The target was a type II toxin-antitoxin system RelE/ParE family toxin from Methanoregula sp., possibly a single domain of it.

Target sequence: MDIVGFKTPELQAICESEREANRKLGAPCAKKLRTRLSEIQAAPFATNLPAGNPHELKRERAGEYSLSLVGLVRLTFVPANSPVPTKDGRIDWSKVNKVTIEYIGNYHDY

Starting antibody Fv, numbered sequentially along each chain: VH: EVQLVESGGGLVQPGGSLRLSCAASGLTLSDNSMRWVRQAPGKGLEWVSLIDEDGKTEYADSVKGRFIISRHNSKNILYLQMNSLRAEDTAVYFCARVFMLHILDVWGQGTAVTVSA VL: DIQLTQSPSFLSASVGDRVTITCRASQGIGYRLAWYQQKPGRAPKLLIYAASILKSGVPSRFSGSGSGTVFTLTISSLQPEDFATYYCQQYYSDPWTFGQGTKLEIK

Predicted starting complex, target first:
Amino acid sequence: MDIVGFKTPELQAICESEREANRKLGAPCAKKLRTRLSEIQAAPFATNLPAGNPHELKRERAGEYSLSLVGLVRLTFVPANSPVPTKDGRIDWSKVNKVTIEYIGNYHDY
Amino acid sequence: EVQLVESGGGLVQPGGSLRLSCAASGLTLSDNSMRWVRQAPGKGLEWVSLIDEDGKTEYADSVKGRFIISRHNSKNILYLQMNSLRAEDTAVYFCARVFMLHILDVWGQGTAVTVSA
Amino acid sequence: DIQLTQSPSFLSASVGDRVTITCRASQGIGYRLAWYQQKPGRAPKLLIYAASILKSGVPSRFSGSGSGTVFTLTISSLQPEDFATYYCQQYYSDPWTFGQGTKLEIK
């Protein structure tokens, strides 16, 4: 899939820089982030992601797709296809091949 | 800080051999996909060889069978063994790291190779 | 291999000018195009990736656009430090090939 944007300049810096990723996330989580970003770029569609318990989020994070990093830390992305693929009024993740990186953190503390 | 420093360039006769080294600091070579890229005098950049995290290698057609990329993990050094050198191999050779998002984010300053009778 | 062809190969311009450099790919590469700046005797510096994402710390006068087979690098107001050679590079498939370069010189 093509990563075509980032939600914030801070997320962009974390994803571009090993130093910034290590500083913000710690070395084990930064290494996992590198792996997840490589897997996103290699997969044809979101449903082809090979690891990290890939799944769509619900409720207040509906429209995001989640991948595990370390512990409770997650990487999420949203579709960037124009228009966003849908089936039965829901995002059709089997057709999503362009993404924006949305969030890195622990959303379970809600 | 991440740094790459190339060495081992020099003047060599056609048919000769050289081994280039790329010493890495602030990164672990076995965790990274690495590239050799060359630039002939007054010319553009040309891809030469790669080694990925798993140790898989690929080569440009122009160097296939003559050049061997390798790494020494405990020394954290990337190598390019260049055999059967030709005049068209004359270039500055850069090593570079592929990092997040499949970009070449770290480059060395290059080492010059001249192949001349 | 995917061929990248830049135009023009050579450009002469003045400080303050707007310049545009084009990169054409021999097949569709989606958004997987990067732009590099190189000054004499130095390693290339990454400016833009994913066709249009400006690398952190690169001045906002640089911009990129395009998808598929045609891509552009634009400098909106040239500064003295922008006189260099510019390369496009595809990372759609191995081998990751480069364009032949565009040399930007002071007029």

Every structure described here, and every gain or loss in binding, was a computational estimate rather than a measurement.

When it came to the first mutation, light-chain Ile53 to Phe, predicted binding to the target got worse. This CDR-L2 change replaced a branched aliphatic side chain with a larger aromatic one. Neither the starting antibody nor the candidate could be placed on the target with confidence, so there were no reliable contacts to explain the difference. The starting design remained the parent sequence.

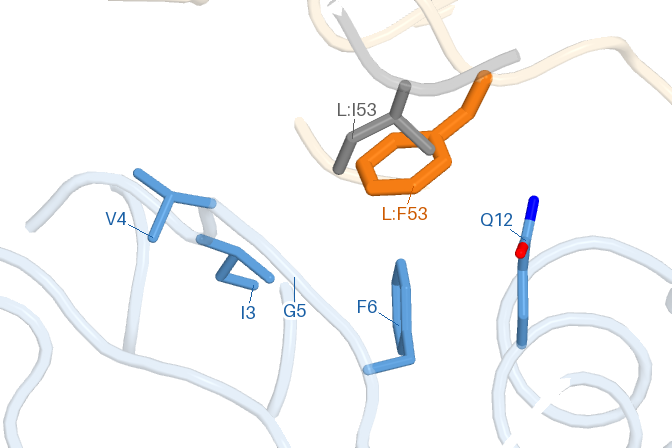
Light-chain Ile53 to Phe, with the old side chain in gray, the new one in orange, and target Ile3, Val4, Gly5, Phe6 and Gln12 in blue. The close-ups each come from a single predicted structure, whose polar contacts are dashed; the description keeps to bonds found in a majority of the models.

The next candidate carried heavy-chain Asp105 to His, and its predicted affinity improved. Where the parent had no dependable binding mode, this one settled onto the target, with the CDR-H3 histidine hydrogen bonding to the backbone of target Glu16. An aspartate is normally unable to donate a hydrogen bond and would have brought negative charge close to that glutamate, so histidine plausibly helped on both counts. This became the parent sequence.

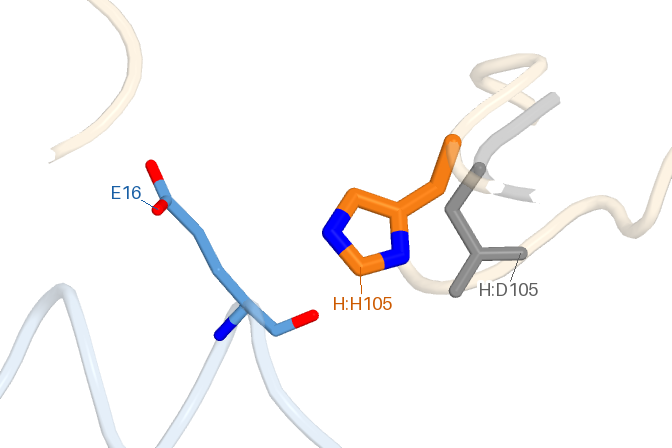
Heavy-chain Asp105 to His, shown with target Glu16.

The light-chain Tyr49 to Trp variant was predicted to engage the target far less strongly than the parent sequence did. Although it belonged to the framework, Tyr49 lay against target Phe6 and Glu16 and also hydrogen bonded to the glutamate. With tryptophan there, the model no longer found a convincing placement. An indole is aromatic and can donate a hydrogen bond, but its shape and the position of its donor differ from tyrosine's, which suggested that the geometry mattered. The tyrosine stayed.

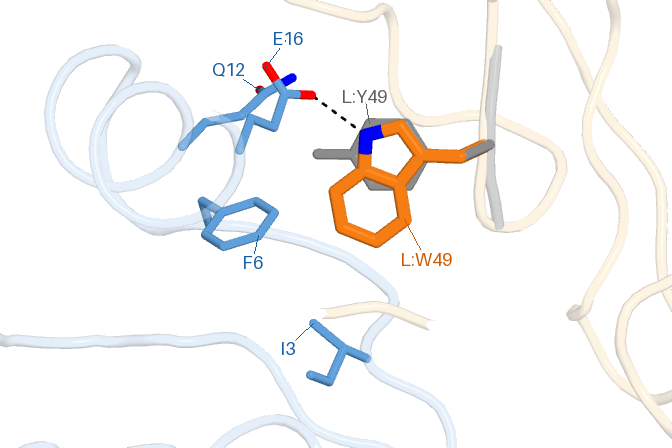
Light-chain Tyr49 to Trp, shown with target Ile3, Phe6, Gln12 and Glu16.

The antibody was then altered by heavy-chain Met100 to His, which loosened its modelled grip. In CDR-H3, the methionine rested on target Cys15 and Leu37, a hydrophobic patch formed by helical residues. Histidine kept those contacts and added a hydrogen bond to the Cys15 backbone, but the neighboring heavy-chain Phe99 came away from target Arg34. A rigid, polar ring probably suited this patch less well than a flexible, nonpolar chain, and the mutation was dropped.

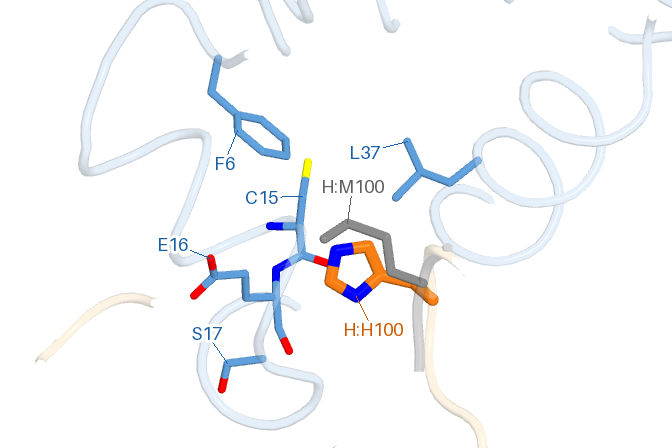
Heavy-chain Met100 to His, shown with target Phe6, Cys15, Glu16, Ser17 and Leu37.

Judged against the parent sequence, light-chain Tyr49 to Lys together with light-chain Tyr91 to Leu greatly diminished predicted binding. The candidate could not be positioned reliably. Lysine might have paired with target Glu16, but it offered no ring to lay against target Phe6. Tyr91, in CDR-L3, had only grazed target Gln41, which made position 49 the likelier culprit, although the pair could not be separated. Neither mutation was kept.

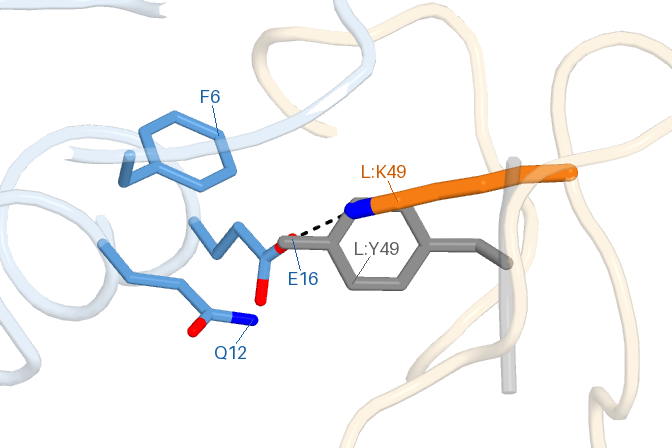
Light-chain Tyr49 to Lys, shown with target Phe6, Gln12 and Glu16.

As for light-chain Tyr49 to Ile combined with light-chain Tyr91 to Phe, computed binding got much worse. Again no trustworthy complex emerged. The change at 91 merely removed a hydroxyl from a residue at the fringe of the interface, whereas isoleucine at 49 gave up both the flat ring and the hydrogen bond to target Glu16. Hydrophobicity alone seemed insufficient there, with the caveat that this too was a double mutation. The parent sequence was unchanged.

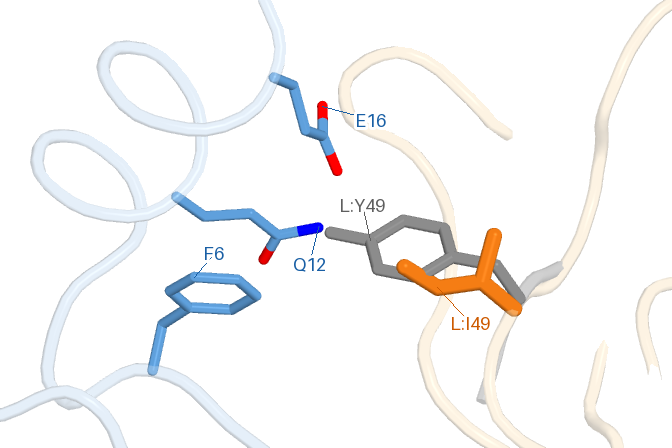
Light-chain Tyr49 to Ile, laid onto the earlier design's pose, with target Phe6, Gln12 and Glu16.

Another candidate paired heavy-chain Asn32 to Lys with light-chain Tyr49 to Asp. Its predicted affinity fell sharply, and its placement on the target became uncertain. Asn32, in CDR-H1, had made no consistent contact in the parent. Aspartate at 49 removed the ring and would have set a carboxylate beside target Glu16. The lysine may have contributed, but losing Tyr49 was the common thread with the preceding candidates, and this pair was also discarded.

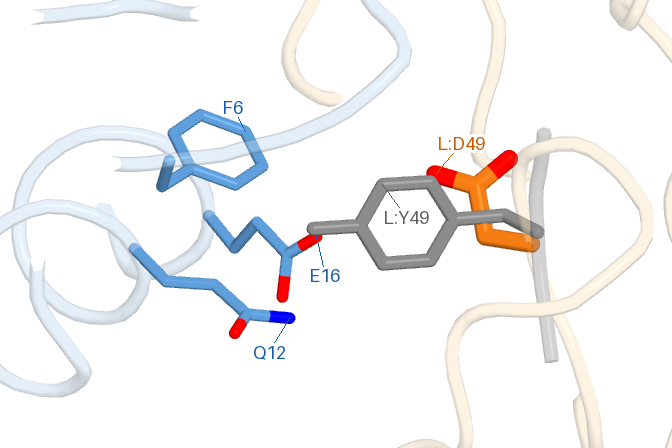
Light-chain Tyr49 to Asp, shown with target Phe6, Gln12 and Glu16.

The variant with heavy-chain Leu29 to Ser and light-chain Tyr31 to Leu engaged the target far more strongly than the parent sequence in the predictions. Heavy-chain Leu29, in CDR-H1, had had no stable contact, but the serine hydrogen bonded through its backbone to target Glu18. Nearby, heavy-chain Asp31 switched its salt bridge from target Lys31 to target Arg34, suggesting that the loop had reseated. In CDR-L1, the leucine retained the tyrosine's packing against target Asp2 and Lys98 while letting go of Val4. This comparison could not divide the credit, and both mutations entered the parent sequence.

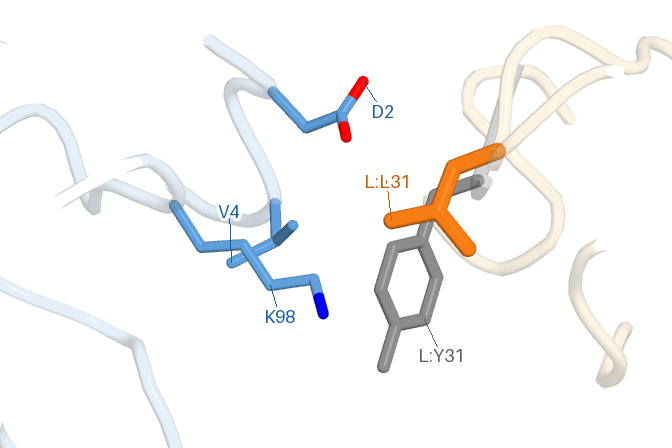
Light-chain Tyr31 to Leu, shown with target Asp2, Val4 and Lys98.

The binder was next altered by the reversion of heavy-chain Ser29 to Leu, and its predicted hold on the target weakened. The backbone hydrogen bond to target Glu18 vanished, and heavy-chain Asp31 swung from target Arg34 back to Lys31. Heavy-chain Arg97 now lay close to the like charge of Arg34, and heavy-chain Leu101 lost its packing on target Phe6 and Glu16. Because only position 29 had changed, the serine evidently contributed in its own right, probably by influencing how the loop sat, since its bond had not involved the side chain. Ser29 was retained.

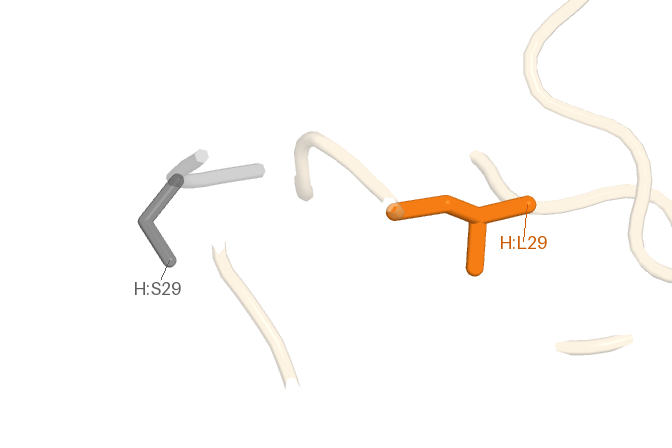
Heavy-chain Ser29 to Leu, with the old binder laid onto the new pose and no target residue close enough to be drawn.

Relative to the parent sequence, heavy-chain Phe99 to Tyr with light-chain Lys55 to Asn conferred much poorer predicted binding. The CDR-H3 phenylalanine had packed against target Glu18 and Arg34. Tyrosine left the arginine and lay along target Glu16, Ser17 and Glu18, while heavy-chain Arg97 ended up near Arg34. In CDR-L2, residue 55 only brushed target Gln12 and Glu16 in either form, but the mutation removed a positive charge near an acidic surface. Either the shifted ring or the lost charge could have been responsible, and neither mutation was carried forward.

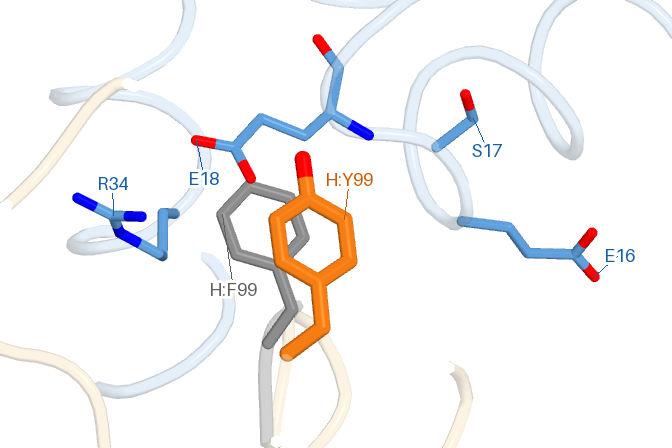
Heavy-chain Phe99 to Tyr, shown with target Glu16, Ser17, Glu18 and Arg34.

With light-chain Ile53 to Val and light-chain Leu54 to Asn, both in CDR-L2, expected binding got better. Valine still touched target Val4 but no longer reached Phe6, and asparagine made the same backbone hydrogen bond to target Gln12 that leucine had. The contacts therefore did not explain the gain. A preference for a small residue at 53 would fit the earlier phenylalanine result, but the asparagine could equally have been responsible. Both joined the parent sequence.

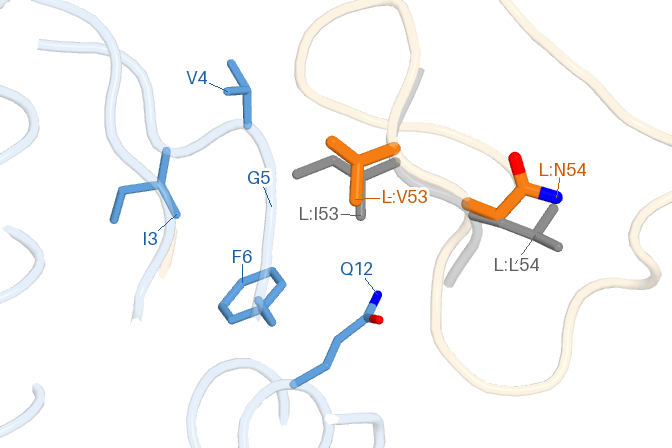
Light-chain Ile53 to Val and Leu54 to Asn, shown with target Ile3, Val4, Gly5, Phe6 and Gln12.

The following candidate combined heavy-chain Met100 to Tyr with light-chain Lys55 to Thr, and predicted affinity dropped steeply. By this stage the methionine was nestled among target Cys15, Leu33, Arg34 and Leu37. Tyrosine lost Leu33 but reached out to target Glu18 and Ala21 and hydrogen bonded to the backbone of target Ala30. As with histidine, a ring and an added hydrogen bond brought no net benefit, perhaps because the site favored a pliable side chain. However, threonine at 55, still only skimming target Gln12 and Glu16, again removed the lysine's charge, so the blame could not be assigned. The parent sequence stood.

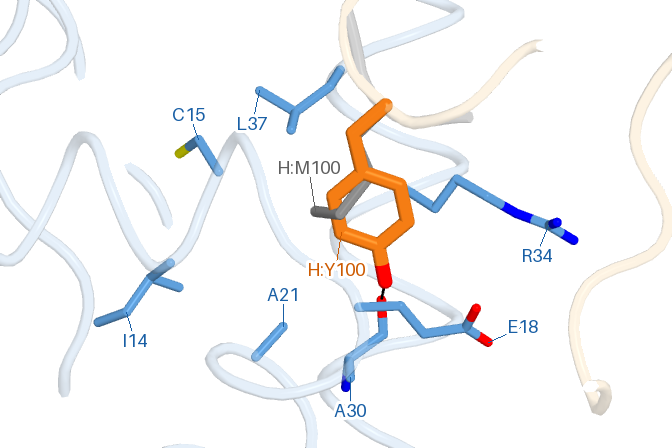
Heavy-chain Met100 to Tyr, shown with target Ile14, Cys15, Glu18, Ala21, Ala30, Arg34 and Leu37.

The heavy-chain Ile103 to Arg variant was modelled as binding far more weakly than the parent sequence. This CDR-H3 isoleucine had no persistent contact with the target, and the arginine made only glancing contact with target Glu16, without a salt bridge. Meanwhile heavy-chain Asp31 lost its salt bridge to target Arg34, and heavy-chain Leu101 slipped off Glu16. Ile103 may have been supporting the loop's shape, a job poorly suited to a long, charged side chain. It was left in place.

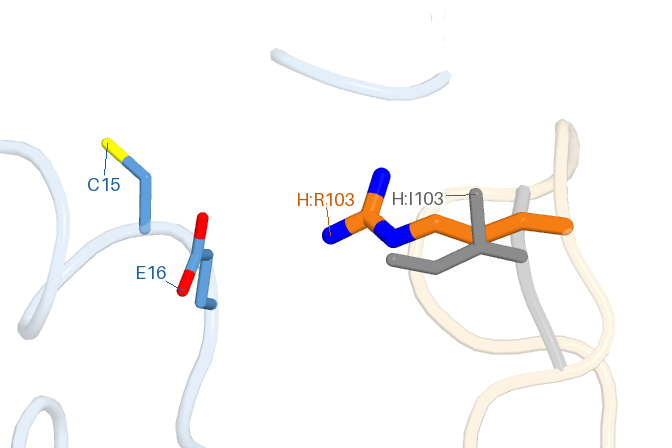
Heavy-chain Ile103 to Arg, shown with target Cys15 and Glu16.

Changing heavy-chain Phe99 to Gly tightened the antibody's predicted grip. The ring's packing against target Glu18 and Arg34 disappeared, and glycine made no lasting contact of its own. Heavy-chain Met100 picked up Glu18 while releasing target Leu33 and Leu37, and heavy-chain His102 came off target Gln41. The contacts alone hardly accounted for an improvement. Possibly the ring had been crowding the interface, or glycine allowed CDR-H3 a more comfortable backbone conformation. This candidate became the parent sequence.

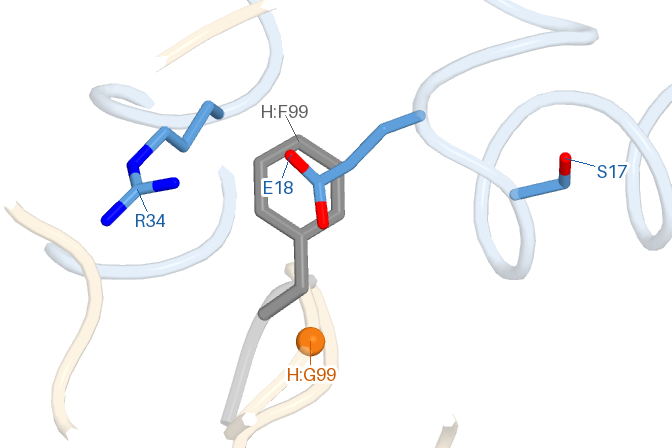
Heavy-chain Phe99 to Gly, shown with target Ser17, Glu18 and Arg34.

Compared with that parent, heavy-chain Leu101 to Tyr greatly reduced computed binding. The CDR-H3 leucine had fitted against target Phe6, Cys15 and Glu16. Tyrosine kept Phe6 but traded the others for target Ile3 and Leu37, and its backbone hydrogen bonded to target Gln41. Heavy-chain Met100 regained target Leu33 but lost its own backbone bond to Gln41. Also gone were the hydrogen bonds from heavy-chain His105 to the target Glu16 backbone and from light-chain Tyr49 to target Gln12. The larger ring apparently could not occupy the leucine's place without displacing its neighbors, and it was not adopted.

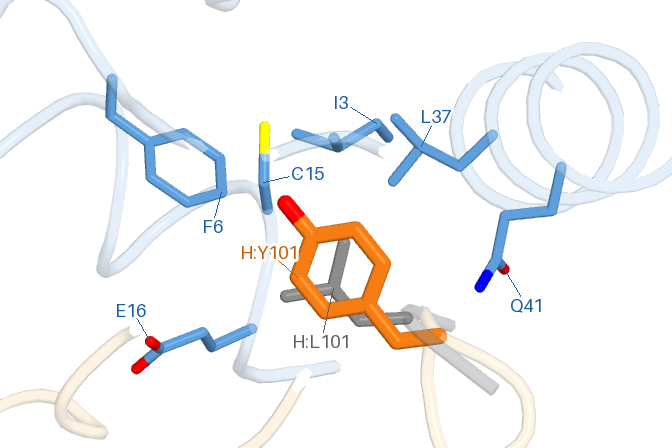
Heavy-chain Leu101 to Tyr, shown with target Ile3, Phe6, Cys15, Glu16, Leu37 and Gln41.

The best design overall was thus the Gly99 candidate. It carried heavy-chain Leu29 to Ser, Phe99 to Gly and Asp105 to His, along with light-chain Tyr31 to Leu, Ile53 to Val and Leu54 to Asn. It was predicted to bind far better than the starting antibody, with a confidently modelled interface.

Final sequence: VH: EVQLVESGGGLVQPGGSLRLSCAASGLTSSDNSMRWVRQAPGKGLEWVSLIDEDGKTEYADSVKGRFIISRHNSKNILYLQMNSLRAEDTAVYFCARVGMLHILHVWGQGTAVTVSA VL: DIQLTQSPSFLSASVGDRVTITCRASQGIGLRLAWYQQKPGRAPKLLIYAASVNKSGVPSRFSGSGSGTVFTLTISSLQPEDFATYYCQQYYSDPWTFGQGTKLEIK

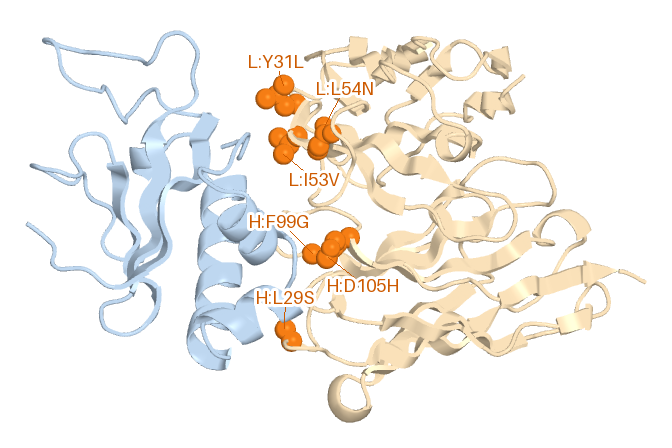
The whole final complex, with the target in pale blue, the binder in pale orange, and the side chains that differ from the start as orange spheres.

Taken together, the predictions favored a binder centered on target Phe6 and the stretch from Gln12 to Glu18. Light-chain position 49 called for tyrosine, with its ring against target Phe6 and Glu16 and hydrogen bonds to Gln12 and Glu16. Heavy-chain 100 and 101 did best as the nonpolar, nonaromatic methionine and leucine, covering target Cys15 and its surroundings. Next to them, the models preferred glycine at heavy-chain 99, isoleucine over arginine at 103, and histidine over aspartate at 105, where it bonded to the target Glu16 backbone.

Around that core, the favored design matched the target's charges. Heavy-chain Asp31 paired with target Arg34, heavy-chain Arg97 with target Glu18, and light-chain Arg32 with target Asp2, though none of these positions was mutated directly. Serine at heavy-chain 29 appeared to help CDR-H1 sit suitably, while light-chain Leu31 and Val53 supplied compact packing against the target's N-terminal loop. The predictions argued against replacing light-chain Tyr49, putting rings at heavy-chain 100 or 101, and enlarging light-chain 53 to phenylalanine. More tentatively, they also argued against removing light-chain Lys55, which was only ever changed alongside another residue.